Researcher: The target is a DNA-binding helix-turn-helix protein from Bacillota.

Target sequence: MDVLERLRKLLQERGWSEYRLAQVSGLNESTISNIYRRNTLPTIPTLEAICKAFGITLSQFFAESDMVEMTPDVKELLDTWVSLTPEQKRIVLQVAKSYHQDI

Starting minibinder: SPEEDNRREIRQGIRDLATAVDVAYQEYQYAGETEEAERRFYRAAIAAGDKLLELLRRVAERRRRQ

This is the structural model for those sequences.
Amino acid sequence: MDVLERLRKLLQERGWSEYRLAQVSGLNESTISNIYRRNTLPTIPTLEAICKAFGITLSQFFAESDMVEMTPDVKELLDTWVSLTPEQKRIVLQVAKSYHQDI
Amino acid sequence: SPEEDNRREIRQGIRDLATAVDVAYQEYQYAGETEEAERRFYRAAIAAGDKLLELLRRVAERRRRQ
Repeated sequence: MDVLERLRKLLQERGWSEYRLAQVSGLNESTISNIYRRNTLPTIPTLEAICKAFGITLSQFFAESDMVEMTPDVKELLDTWVSLTPEQKRIVLQVAKSYHQDI
Repeated sequence: SPEEDNRREIRQGIRDLATAVDVAYQEYQYAGETEEAERRFYRAAIAAGDKLLELLRRVAERRRRQ
């Protein structure tokens, strides 16, 4: 899997610029632009901040969605859904929408 | 059914990926979060992602034959 390509696809799915990602993550815009300009892997703290901004876990970042079957595991999500706070539910829906292209 | 088996295999592959990344992150923290530990984390996490990708490709091939 290509880490920088995964990051680019996540930005595209949300319609975010690098500037928007910097705003949400609290990172400097130069930190984000240097990842692409230098074609280097972000530090782990930087990757964590990016994932938090997207509302995903590290494991979800590495589960590249392009090749994942888009049959949702609705039952497993429903089992967790009842226990989530409204904010957590919003994050889950944001992540789920990032992997679906219809609606 | 074959399709139910495929879905079960994919779900297990996703769980295996999540476990591998969690373990790699714990190892990174235990090693003192050094640059070398960071490289090991990326190597392990990328390899876990590649394993899931290979699984999905195998399932897609089986679906073509089914």

Modeller: All structures and effects here are computed predictions, assessed at the binding interface, rather than measurements.

Researcher: What does Ile46→Glu do in the binder's second helix?

Modeller: It is expected to hurt. Ile46 rests against the target's Met1, Val3 and Phe62, whereas the mutant cannot be placed reliably. A charged carboxylate probably suits those nonpolar neighbours poorly, so isoleucine stays.

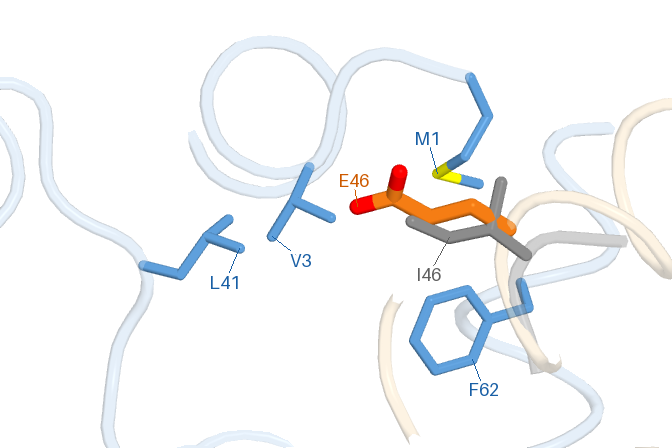
Ile46→Glu, with the old side chain in gray, the new one in orange, and target residues Met1, Val3, Leu41 and Phe62 in blue. In every panel, a dashed line is a polar contact in that particular model; the discussion ignores those that don't recur across predictions.

Researcher: And Tyr42→Thr, a turn earlier?

Modeller: This mutant is predicted to bind more weakly than the start. Tyr42 touches target Val3, Leu41, Pro42, Ile44, Leu47 and Phe62, and hydrogen-bonds to the Pro42 backbone. Threonine is probably too short to span that patch, though how the mutant would sit is uncertain.

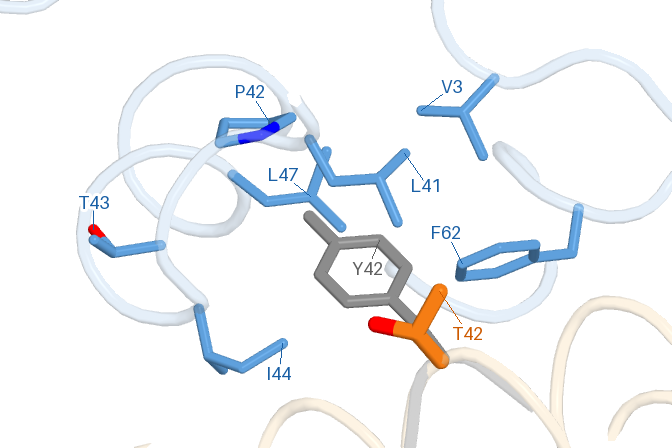
Tyr42→Thr, overlaid on the earlier pose, near target Val3, Leu41, Pro42 and Phe62.

Researcher: What about Val21→His in the first helix?

Modeller: It is computed to be strongly unfavorable. Valine fits against target Leu58, Ser59 and Phe62, and no dependable arrangement emerges with histidine. A larger, more polar ring may be hard to accommodate there. The starting design stands.

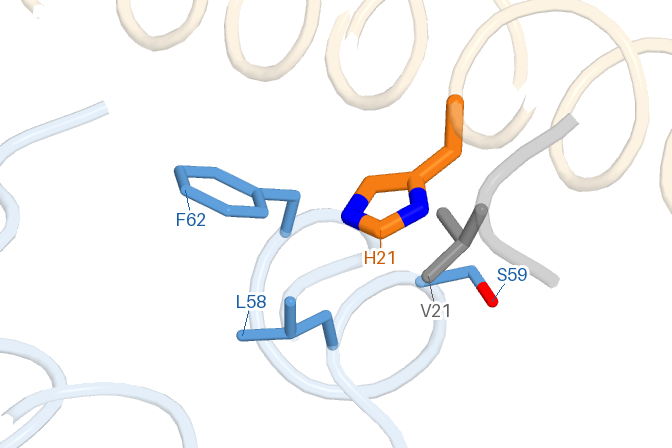
Val21→His beside target Leu58, Ser59 and Phe62.

Researcher: How does Tyr28→Trp fare, further along that helix?

Modeller: The mutant is predicted to bind more tightly and becomes the best design so far. Tyrosine reaches only target Ile44, while tryptophan also covers Pro45. The broader ring plausibly buries more nonpolar surface, outweighing a contact lost between binder Tyr42 and target Ile44.

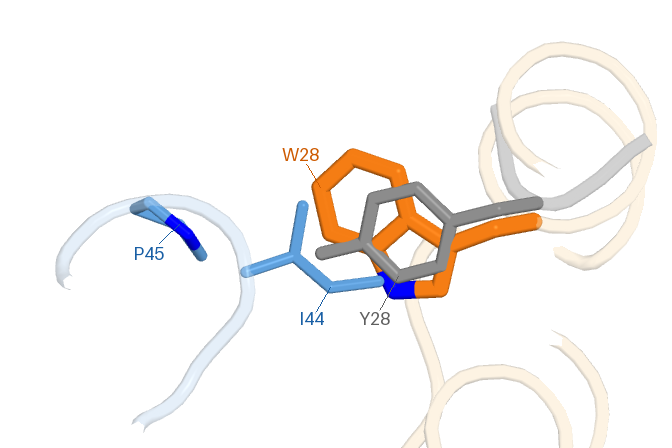
Tyr28→Trp with target Ile44 and Pro45.

Researcher: With Trp28 in place, what does Tyr42→Leu do?

Modeller: It is expected to hurt badly. Tyr42 still lies against target Val3, Leu41, Pro42, Leu47 and Phe62, but the mutant has no trustworthy placement. Leucine lacks both the ring and the hydroxyl for bonding to the target backbone, which suggests that hydrophobicity alone is not enough.

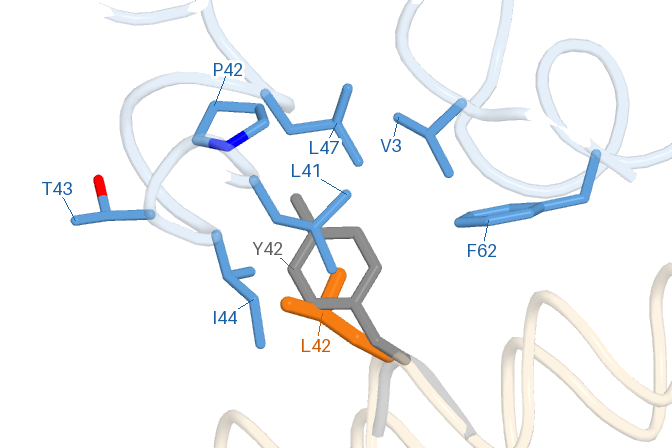
Tyr42→Leu, overlaid on the earlier pose, among target Val3, Leu41, Pro42, Leu47 and Phe62.

Researcher: And Leu53→Arg in the second helix?

Modeller: That is computed to be strongly favorable, and it joins Trp28 in the best design so far. Leucine touched target Met67. Arginine instead lies along target Glu64, forms a salt bridge with it and hydrogen-bonds to the Phe62 backbone. Its length and positive charge seem well matched to this acidic loop, although the binder also shifts, which may contribute.

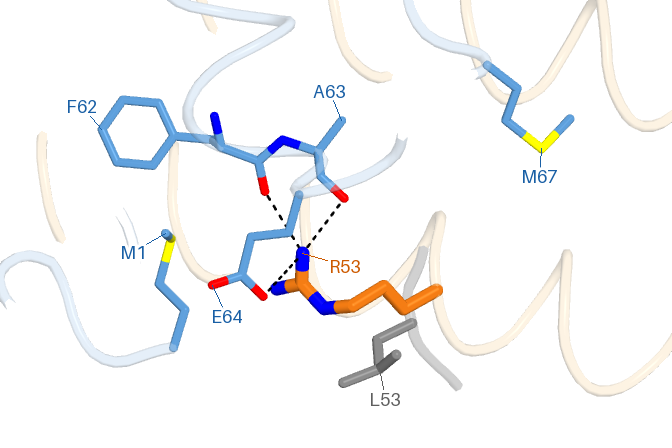
Leu53→Arg near target Phe62, Ala63, Glu64 and Met67.

Researcher: What happens with Tyr42→Ile on that design?

Modeller: It is predicted to bind much more weakly. Here tyrosine contacts target Val3, Leu41, Leu47 and Phe62 and keeps its bond to the Pro42 backbone. The mutant's position is unresolved, but isoleucine's side chain cannot form that bond and probably lacks the reach to cover the patch.

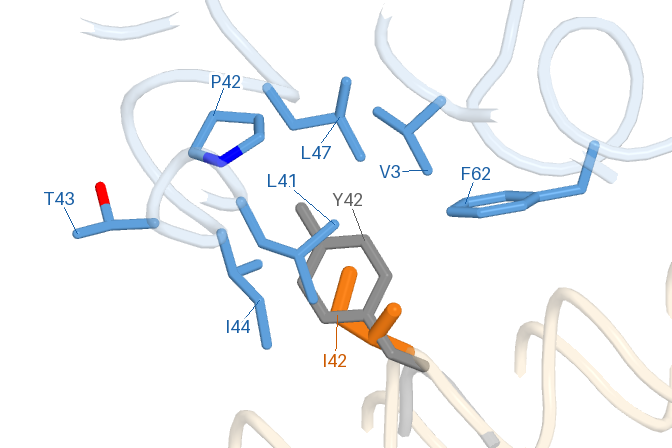
Tyr42→Ile among target Val3, Leu41, Pro42, Leu47 and Phe62.

Researcher: What about its neighbour, with Phe41→Asn?

Modeller: This is expected to hurt considerably. Phe41 sits against target Ile44 and Phe62, and with asparagine the complex is not predicted with confidence. A small polar amide is presumably a poor substitute for a ring linking those hydrophobic side chains.

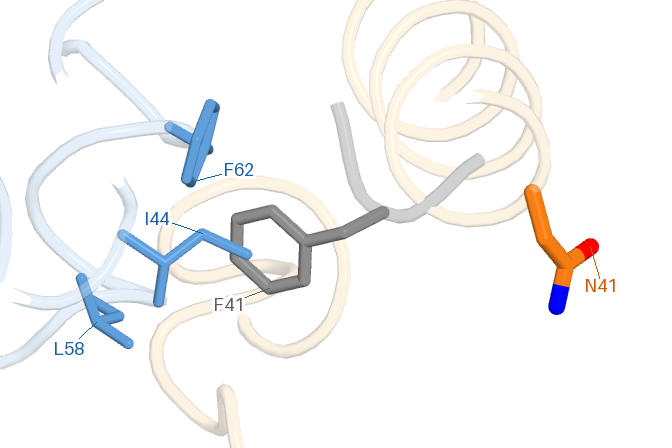
Phe41→Asn, overlaid on the earlier pose, with target Ile44, Leu58 and Phe62.

Researcher: What does Trp28→Tyr do now that Arg53 is present?

Modeller: The reversal is computed to be unfavorable, so Trp28 stays. Tyrosine keeps target Ile44 but loses Pro45. Binder Tyr42 regains target Ile44, and binder Arg53 picks up target Met67, apparently without compensating. This supports the idea that covering Pro45 matters.

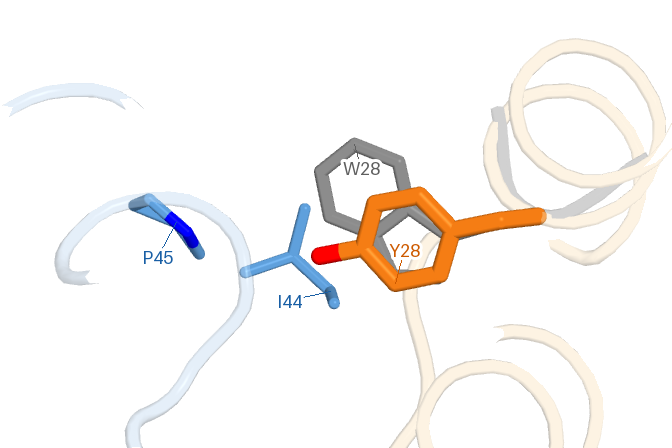
Trp28→Tyr beside target Ile44 and Pro45, with the old binder overlaid on the new pose.

Researcher: And Pro2→Ser, at the beginning of the first helix?

Modeller: Predicted binding is about the same. Neither residue makes a lasting contact with the target, which fits the lack of effect. Proline is retained.

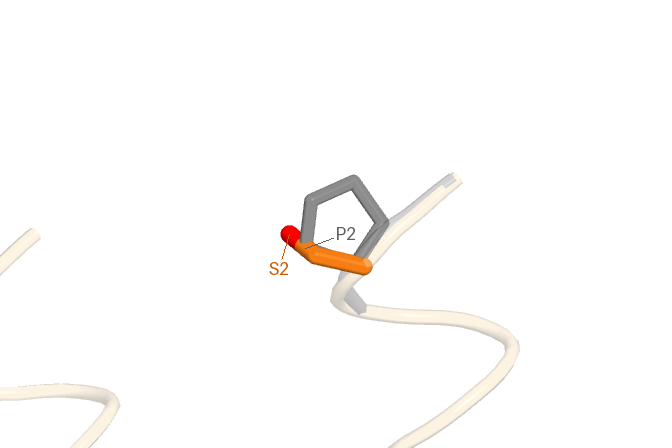
Pro2→Ser, with the old binder overlaid on the new pose and no target residue close enough to draw.

Researcher: How about Ala45→Phe in the second helix?

Modeller: The mutant is predicted to bind far more weakly. Alanine's methyl group already meets target Phe62, so there is probably no room for a phenyl ring. Crowding remains an inference, because the mutant yields no reliable bound structure.

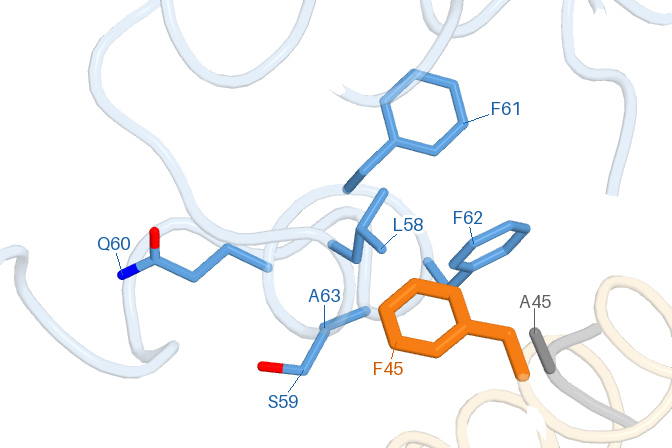
Ala45→Phe, overlaid on the earlier pose, near target Leu58, Ser59, Phe62 and Ala63.

Researcher: What does Val21→Arg do?

Modeller: It is computed to be highly unfavorable. In the best design so far, valine nestles against target Leu58 and Ser59. Arginine still touches Leu58 and hydrogen-bonds to Ser59, but binder Arg53 loses its bond to the target's Phe62 backbone. As with histidine, a large polar residue seems to disturb a site suited to a compact nonpolar one.

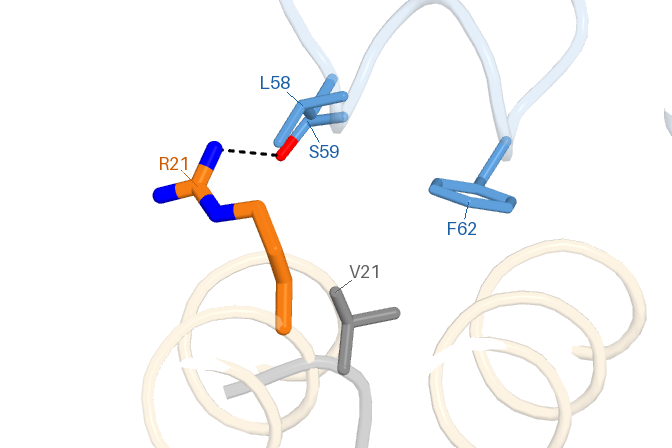
Val21→Arg beside target Leu58, Ser59 and Phe62.

Researcher: And Gln12→Arg, earlier in the first helix?

Modeller: It is expected to make little difference, and is not carried forward. Neither side chain engages the target consistently, so the added charge has no evident partner.

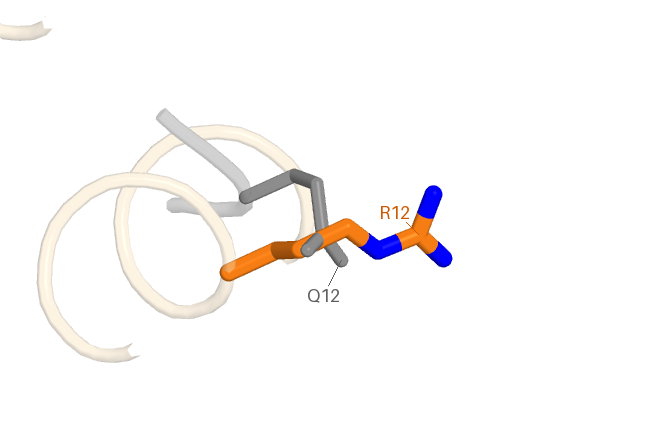
Gln12→Arg, with no target residue near enough to be shown.

Researcher: How does Tyr42→His fare?

Modeller: It is predicted to bind more weakly. Histidine keeps the bond to the target's Pro42 backbone and the contact with Leu41, but loses Val3, Leu47 and Phe62, and the binder shifts. Taken with threonine, leucine and isoleucine, this suggests that the site needs broad packing and the hydrogen bond together.

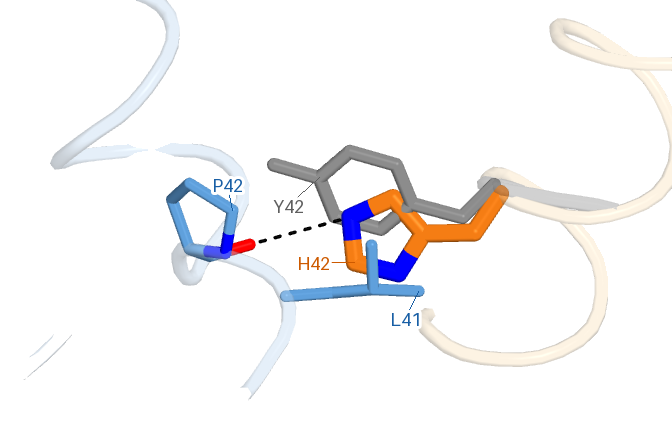
Tyr42→His by target Leu41 and Pro42, with the old binder overlaid on the new pose.

Researcher: What about Arg53→Pro?

Modeller: That mutation is expected to hurt. Arginine's packing and salt bridge with target Glu64 disappear, along with its bond to the Phe62 backbone, and proline makes no persistent contact in their place. Proline may also strain the helix, since it has no backbone amide hydrogen.

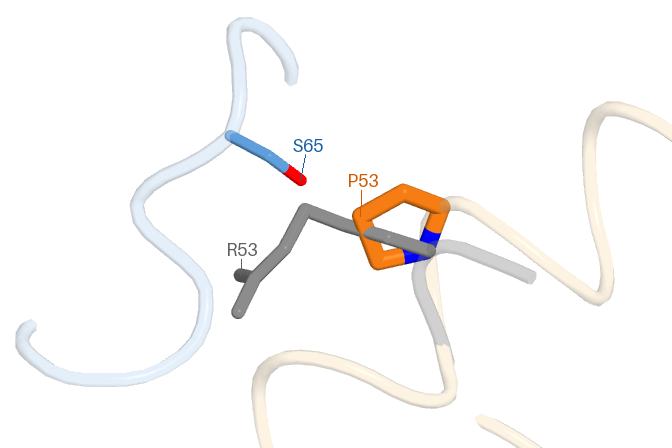
Arg53→Pro near target Ser65, with the old binder overlaid on the new pose.

Researcher: And Leu52→Tyr, one position earlier?

Modeller: It is computed to be favorable and is kept in the best design so far. Both leucine and tyrosine lean on target Ala63, so the contacts do not explain the gain.

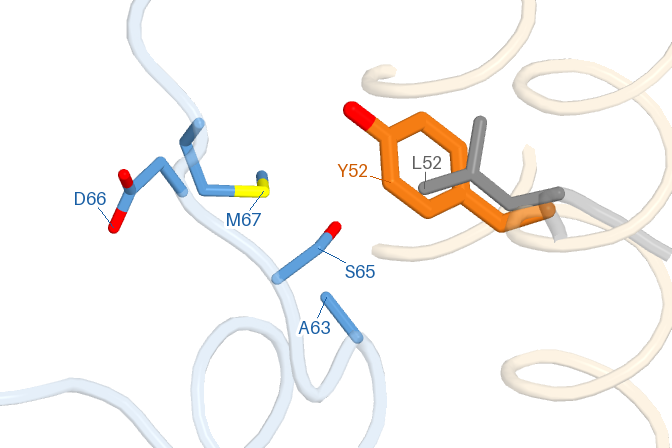
Leu52→Tyr with target Ala63, Ser65, Asp66 and Met67.

Researcher: What does Arg7→Glu do in the first helix?

Modeller: Binding is predicted to be essentially unchanged, and arginine stays. It only grazes target Glu69 and Pro72, while glutamate has no regular contact. The position seems too peripheral for a charge reversal to matter.

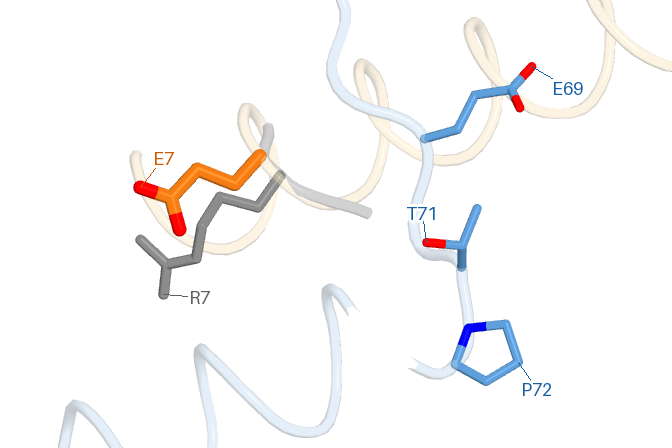
Arg7→Glu near target Glu69, Thr71 and Pro72.

Researcher: Which design is best overall?

Modeller: The one carrying Tyr28→Trp + Leu52→Tyr + Leu53→Arg. It is predicted to bind much more tightly than the start, and its interface is modelled with confidence.

Final sequence: SPEEDNRREIRQGIRDLATAVDVAYQEWQYAGETEEAERRFYRAAIAAGDKYRELLRRVAERRRRQ

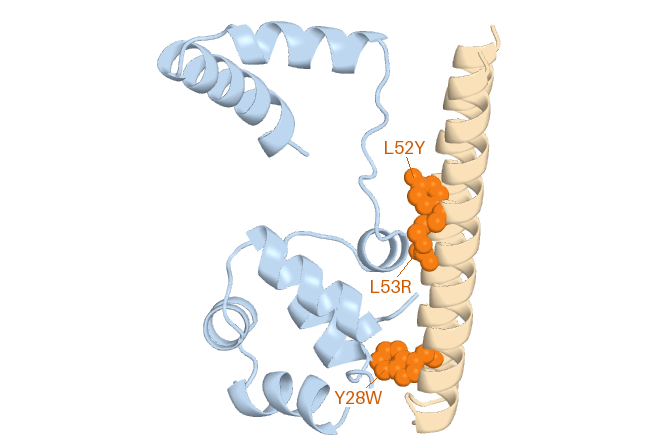
The whole final complex, with the target in pale blue, the binder in pale orange and the side chains that differ from the start as orange spheres.

Researcher: So what does this target want from a binder?

Modeller: The predictions favor aromatic and nonpolar side chains over the target's hydrophobic surface around Val3, Ile44, Leu58 and Phe62. On the binder, that means Phe41, Ile46 and Tyr42, which combines a broad ring with a bond to the target's Pro42 backbone. Size has to match the site: position 28 favors tryptophan, which extends to target Pro45, while positions 21 and 45 favor compact valine and alanine.

Near the target's acidic loop, they favor arginine at binder position 53, which pairs with target Glu64 and, in the final design, bonds to the backbones of Phe62 and Ala63. Tyrosine is preferred to leucine at binder position 52, for unclear reasons. The modelled interface also has hydrogen bonds from binder Tyr25 to target Glu48 and from binder Glu38 and Asp50 to the target backbone, plus a salt bridge from binder Arg63 to target Glu69, though no mutant tests these.

The predictions argue against putting polar or charged residues at binder positions 21, 41 and 46, adding bulk at 21 or 45, replacing Tyr42, or placing proline at 53. The mutations at peripheral positions 2, 7 and 12 are expected to matter little.